Designing a minibinder against a Haladaptatus IrrE-like protein

The target, an IrrE N-terminal-like domain-containing protein from Haladaptatus, or possibly one domain of it: MSQVPNPTGTEITASGVEHLSWIQRAKETGQDRARNIRDKHGTNDPFQIALEGDIEINRDTWDGFDSVQLLGTYSDDVITLYEAQIDRVADTADIDRIVLREAVCSHELAHYLLEQNPPEWRDQYSPIERVLRWLPLRRTSRPSRRSLEECAAHSFATTLVPESVVSFAQQSQ

The starting binder, 64 residues long: EEEFEEEIFKMVPGDDEQLIYNGNMILFIEYTDDMEDILDDLPDDIAEIVKIAYEAYKKRKKKK

The site combines a target strand, Val68 to Tyr74, with nearby loops and helices bearing Phe65, Val89, Val104, His107 and Glu150. The starting binder lays its third strand alongside that strand, joining the backbones with hydrogen bonds. All structures and effects on binding described here come from computation, not experiment. Each mutant is made from the best design so far, the incumbent, and compared with it. Replacements always refer to the binder.

1. What does M11S do? Binder Met11, in the first strand, has no consistent contact with the target. Prediction: Predicted binding is essentially unchanged, and the starting design remains the incumbent. Serine just grazes target Ser172, while the binder moves and its Phe28 loses target Gln69. Shortening a side chain that is not engaged apparently matters little.

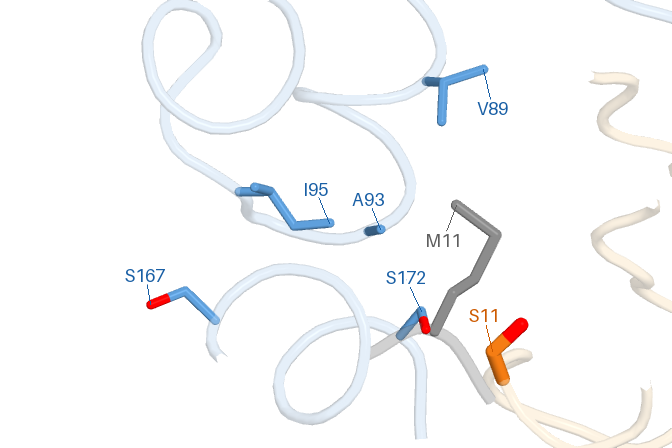
Close-up of M11S near target Val89, Ala93 and Ser172, with the old side chain gray, the new one orange and target residues blue. The close-ups each come from a single predicted structure, whose polar contacts are dashed; some don't hold up in repeat predictions, and the text doesn't count them.

2. How do N24G and L27I fare together? Binder Asn24, in a loop, hydrogen-bonds to the backbone of target Tyr74 and rests against that residue; binder Leu27, in the third strand, lies on target Leu70. Prediction: The modelled interface improves, and both replacements are kept. The binder repositions, Gly24 retains the backbone pairing with Tyr74, and Ile27 brushes target Val68, Gln69 and Leu70. Glycine may ease the turn and isoleucine may suit the strand, but their effects cannot be separated.

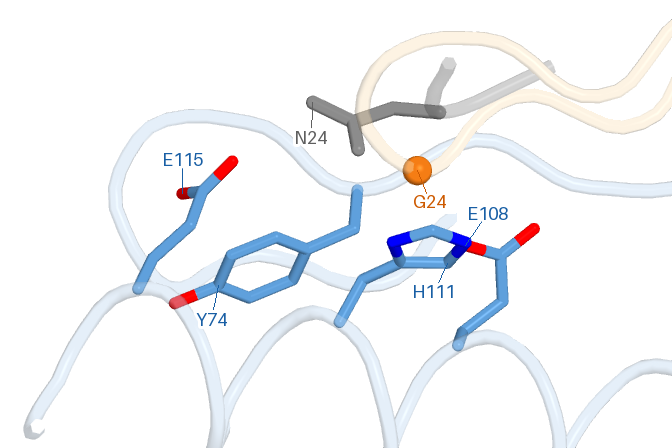
Close-up of N24G with target Tyr74, Glu108, His111 and Glu115.

3. What follows from R60W? Binder Arg60 sits in the second helix, without lasting target contact. Prediction: Predicted binding is far weaker, so the incumbent stays. No reliable arrangement of the complex emerges. Contacts do not explain this, though trading a charge for a large ring might disturb the binder's own fold.

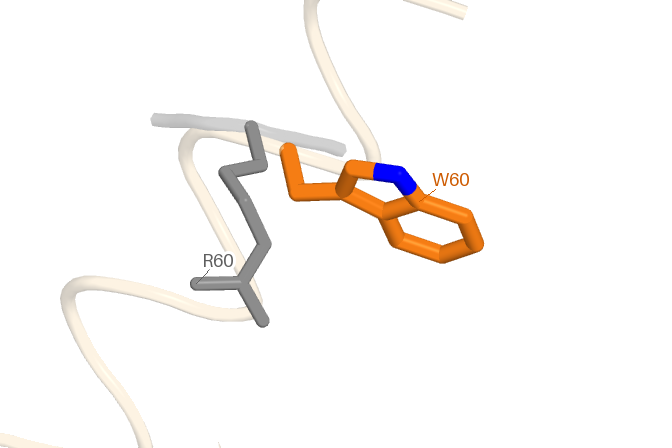
Close-up of R60W, laid onto the earlier design's pose, with no target residue near enough to draw.

4. What is the effect of N22Y? Binder Asn22, at the end of the second strand, currently has no stable target partner. Prediction: The predicted effect is strongly negative, and the mutant is dropped. Its placement on the target becomes uncertain. A bulky ring may fit poorly where the chain begins to turn.

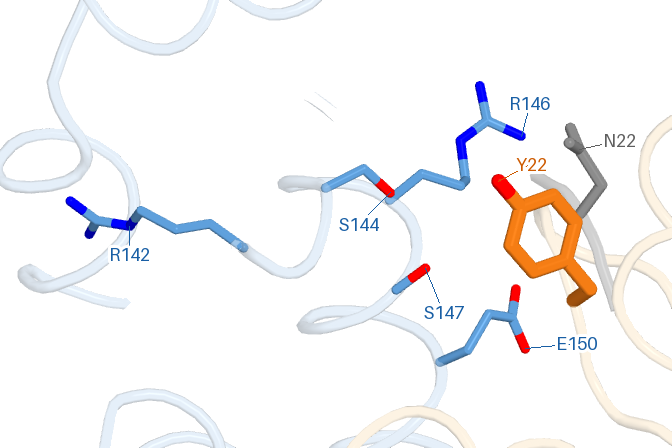
Close-up of N22Y with target Arg142, Ser144, Arg146, Ser147 and Glu150.

5. How does the binder respond to I38F? Its Ile38, in the first helix, lightly touches target Ser67 and Val68. Prediction: The modelled interface deteriorates sharply, and isoleucine stays. The mutant cannot be docked with confidence. Phenylalanine is also hydrophobic, so its size or shape is the likelier problem, perhaps crowding the helix against neighboring structure.

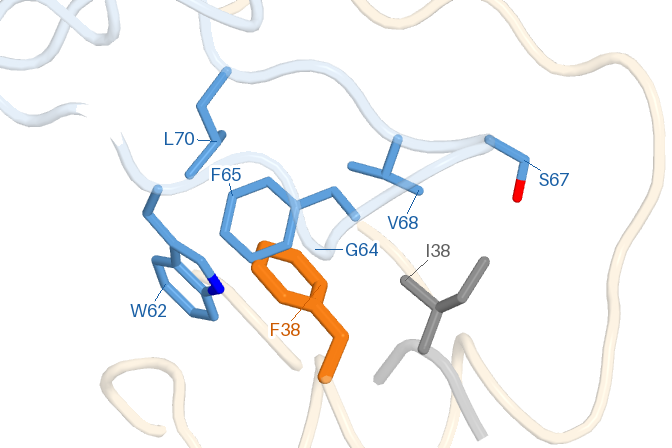
Close-up of I38F, laid onto the earlier design's pose, with target Trp62, Phe65, Ser67 and Val68.

6. What happens with L19Y and I27L? Binder Leu19, in the second strand, grazes target Phe168, while binder Ile27 skims target Val68, Gln69 and Leu70. Prediction: The pair is predicted to weaken binding greatly and is discarded. No dependable binding mode is found. Since the starting design accommodates Leu27, suspicion falls on the larger, more polar Tyr19, but it is never tested alone.

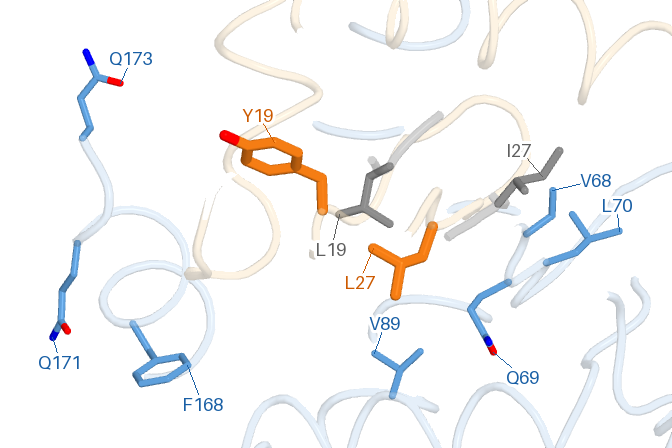
Close-up of L19Y and I27L with target Val68, Gln69, Leu70 and Phe168.

7. What comes of E7D? Binder Glu7 lies in an early loop and holds no regular contact with the target. Prediction: Predicted binding is stronger, making this mutant the incumbent. The binder settles differently, yet Asp7, with the same charge on a shorter side chain, also lacks a stable partner. Its contacts offer no explanation for the gain.

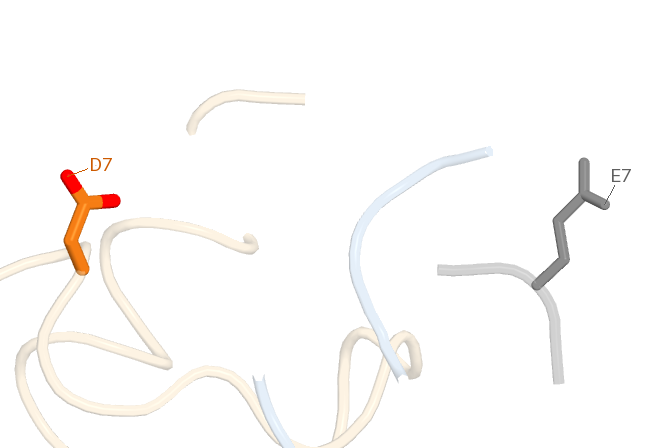
Close-up of E7D, with the old binder laid onto the new pose and no target residue near enough to draw.

8. What does F28W change? Binder Phe28, in the third strand, pairs its backbone with target Gln69 and leans on target Val89. Prediction: This replacement is predicted to strengthen binding and is carried forward. In an adjusted pose, Trp28 preserves those contacts and also reaches target Phe168. The broader indole ring probably covers more of the hydrophobic surface beside the paired strands.

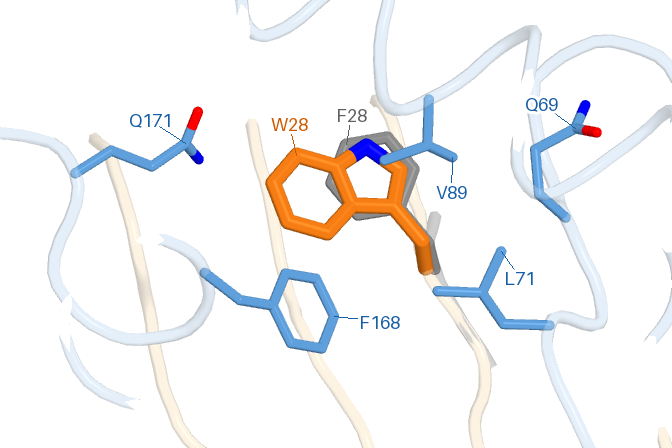
Close-up of F28W with target Gln69, Leu71, Val89 and Phe168.

9. How does G14T turn out? Binder Gly14, in the first strand, does not consistently meet the target. Prediction: The predicted effect is negative, and the incumbent stands. Thr14 finds no partner either. As the binder shifts, its Met11 loses target Ala169, while its Met25 and Trp28 gain target Thr73 and Gln69. The cost seems indirect, and these mixed changes do not clearly account for it.

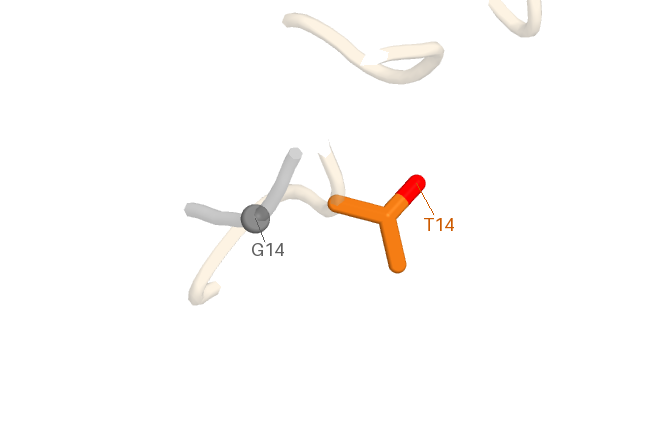
Close-up of G14T, with no target residue near enough to draw.

10. What results from N22F? In the present incumbent, binder Asn22 hydrogen-bonds to target Arg146. Prediction: Predicted binding is much weaker, so asparagine remains. The model yields no trustworthy complex. Phenylalanine cannot supply that hydrogen bond, but tyrosine also fares badly when no such bond is at stake, making aromatic bulk near the turn the more plausible shared cause.

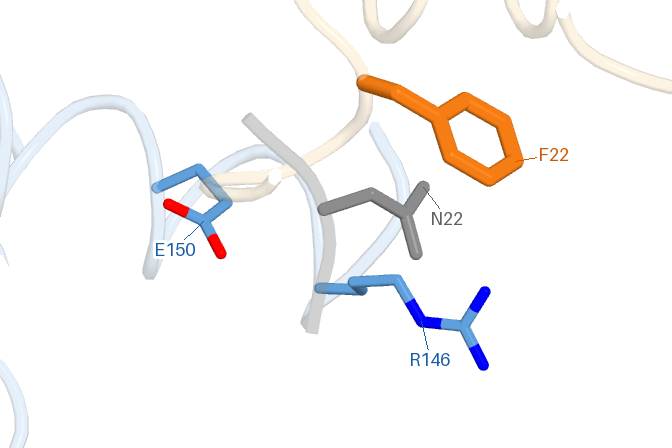
Close-up of N22F, laid onto the earlier design's pose, with target Arg146 and Glu150.

11. What do M11E, G14T and I38V do in combination? Binder Met11 now rests on target Ala169, binder Gly14 has no regular partner, and binder Ile38 brushes target Ser67 and Val68. Prediction: The modelled interface deteriorates severely, and the mutant is set aside. Its position on the target is unresolved. A charge beside Ala169 could be costly, as could a smaller side chain at 38, and G14T is already unfavorable alone; the blame cannot be apportioned.

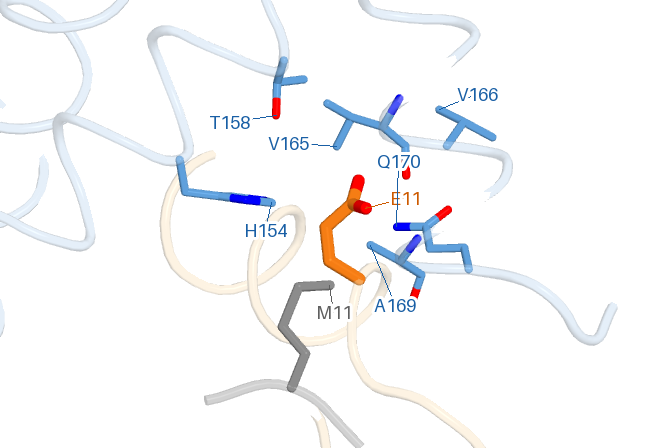
Close-up of M11E, laid onto the earlier design's pose, with target His154, Val165, Val166 and Ala169.

12. What is the consequence of W28L? Binder Trp28 pairs with the backbone of target Gln69 and lies against target Val89 and Phe168. Prediction: The replacement is predicted to weaken binding substantially, so tryptophan stays. Leu28 keeps Gln69 and Val89 but misses Phe168. The binder also moves, and its Phe9 loses target Glu150, Cys151 and His154. Together with the phenylalanine result, this suggests that a large ring at 28 helps seat the whole binder.

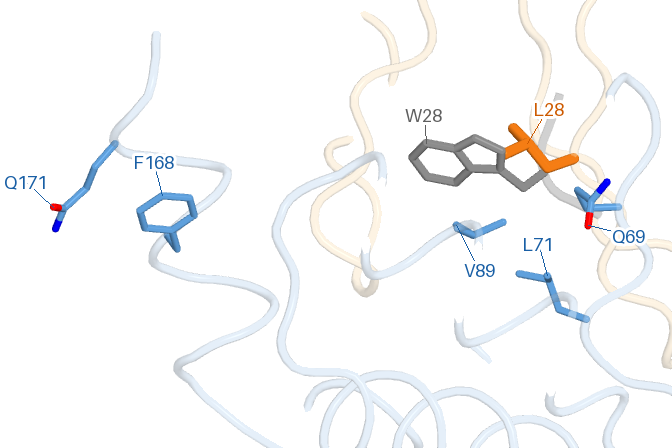
Close-up of W28L with target Gln69, Leu71, Val89 and Phe168.

13. What about F4V with F9L? Both are binder loop positions: Phe4 has no persistent target contact, whereas Phe9 nestles against target Glu150, Cys151 and His154. Prediction: Predicted binding is weaker, and neither replacement is kept. Val4 and Leu9 both lack stable contacts. Losing the ring against the target helix is a plausible cause, although the valine may contribute.

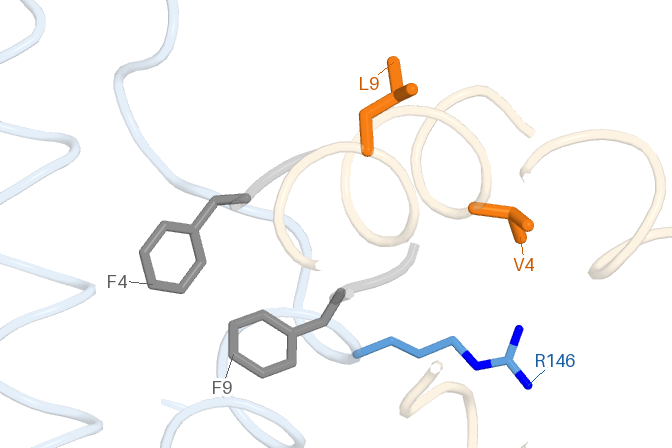
Close-up of F4V and F9L, with the old binder laid onto the new pose and target Arg146 drawn.

14. Where does I46F lead? Binder Ile46, in the second helix, makes glancing contact with target Phe65, Val68 and Leu70. Prediction: The modelled interface deteriorates, leaving the incumbent in place. Phe46 sits firmly against target Trp62, Val68 and Leu70, but the binder shifts. Despite some gains elsewhere, its Met11 loses target Ala169, its Trp28 loses target Phe168, and its Glu30 loses a hydrogen bond to target Ser67. Closer local packing may come at the expense of the overall fit.

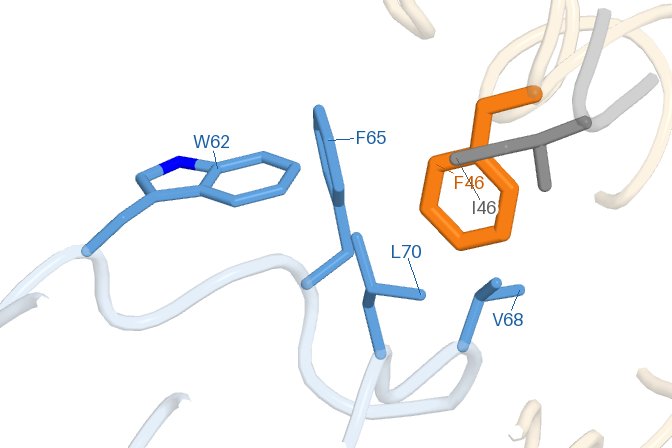
Close-up of I46F with target Trp62, Phe65, Val68 and Leu70.

15. What do F9L and G23R bring about? Binder Phe9 lies on target Glu150, Cys151 and His154, and binder Gly23, in the turn before the third strand, hydrogen-bonds through its backbone to Glu150. Prediction: The predicted effect is heavily negative, and the incumbent is unchanged. No convincing docked structure appears. Both replacements alter residues facing the same target helix, so their costs may compound, though this mutant cannot distinguish them.

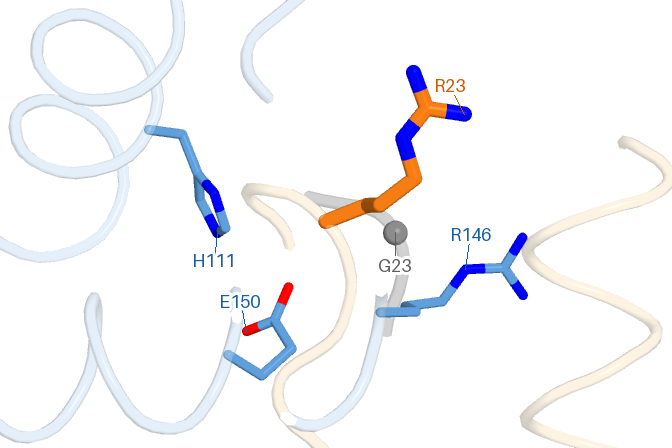
Close-up of G23R with target His111, Arg146 and Glu150.

16. How do P13L, G14T and E30K fare? In the binder's first strand, Pro13 grazes target Gln171 and Ser172, and Gly14 has no fixed partner; in its third, Glu30 makes backbone hydrogen bonds with target Ser67. Prediction: The combination is predicted to strengthen binding and becomes the incumbent. Leu13 and Thr14 have no lasting contacts, while Lys30 keeps the backbone pairing and rests against Ser67. In the shifted pose, binder Phe4 gains target Pro143, and binder Trp28 trades target Phe168 for Ser67 and Gln69. Removing proline may regularize the strand, and lysine may suit the nearby target Asp66, but neither is isolated. G14T, unfavorable alone earlier, may simply be carried along.

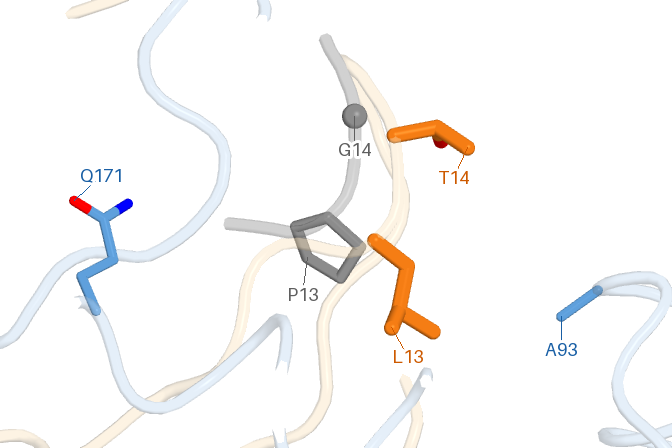
Close-up of P13L and G14T with target Ala93 and Gln171.

17. What does G23R do by itself? The backbone of binder Gly23 still hydrogen-bonds to target Glu150. Prediction: Predicted binding is weaker, and glycine is retained. Arg23 keeps that bond but presses against target Arg146, bringing positive charges together. Elsewhere, binder Lys30 and Ile38 lose side-chain contact with target Ser67 and Phe65, respectively. Repulsion is a likely contributor, and the turn may also prefer glycine's flexibility.

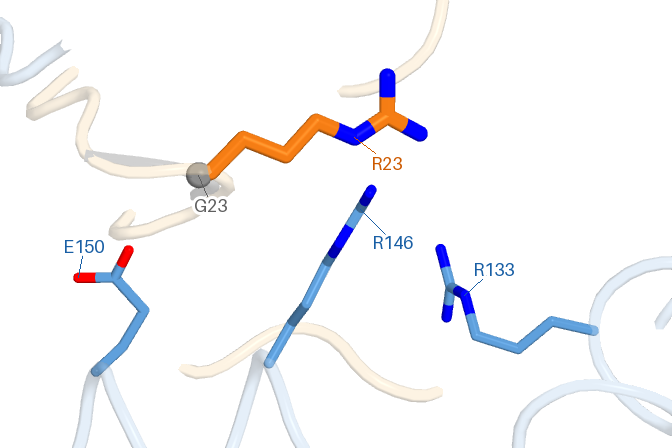
Close-up of G23R with target Arg133, Arg146 and Glu150.

18. What does F4V do alone? Binder Phe4 now rests on target Pro143. Prediction: The predicted effect is negative, so the incumbent holds. Val4 only brushes target Ser147, and binder Trp28 and Ile38 lose target Thr92 and Phe65, respectively. Aromatic rings stack well on proline, and valine is probably too short to hold this edge of the interface.

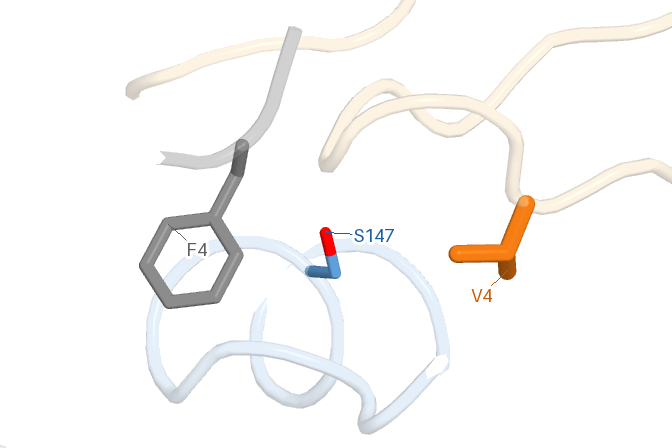
Close-up of F4V, with the old binder laid onto the new pose and target Ser147 drawn.

The best design overall is mutant 16, carrying E7D, P13L, G14T, N24G, L27I, F28W and E30K. Its predicted binding is far stronger than that of the starting design, and its interface is modelled with confidence.

Its sequence: EEEFEEDIFKMVLTDDEQLIYNGGMIIWIKYTDDMEDILDDLPDDIAEIVKIAYEAYKKRKKKK

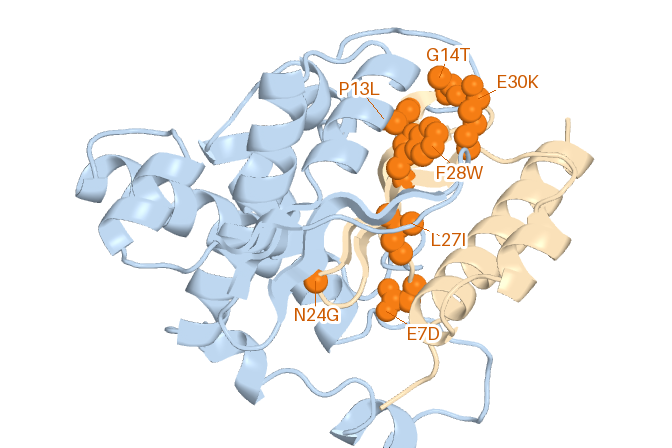
The whole final complex, with the target pale blue, the binder pale orange and side chains that differ from the start as orange spheres.

What does this target want from a binder? The predictions favor a paired strand at the center, with binder Gly24, Ile26, Trp28 and Lys30 hydrogen-bonding to the target backbone between Ser67 and Tyr74. Hydrophobic side chains fill in around it: binder Met25 meets target Leu70, and binder Ile26 meets target Leu71, Val104 and His107, though neither position is varied. At 28 the predictions favor a large aromatic, with tryptophan covering target Gln69, Leu71, Val89 and Thr92.

On one flank, they favor keeping binder Phe4 against target Pro143 and, less directly tested, binder Phe9 against target Glu150, Cys151 and His154. Nearby, binder Tyr21 lies on target His107 and Glu150, binder Met11 touches target His154 and Ala169, and binder Asp7 ends up hydrogen-bonded to target Ser144. On the other flank, binder Ile38, Leu42, Pro43 and Ile46 form a nonpolar surface for the patch around target Trp62 and Phe65, with isoleucine preferred to phenylalanine at 38 and 46.

The predictions favor a compact turn with Asn22 and Gly23. They argue against aromatic rings at 22, arginine at 23 beside target Arg146, smaller side chains at 4 and 28, and tryptophan at 60, even though that position lies away from the interface.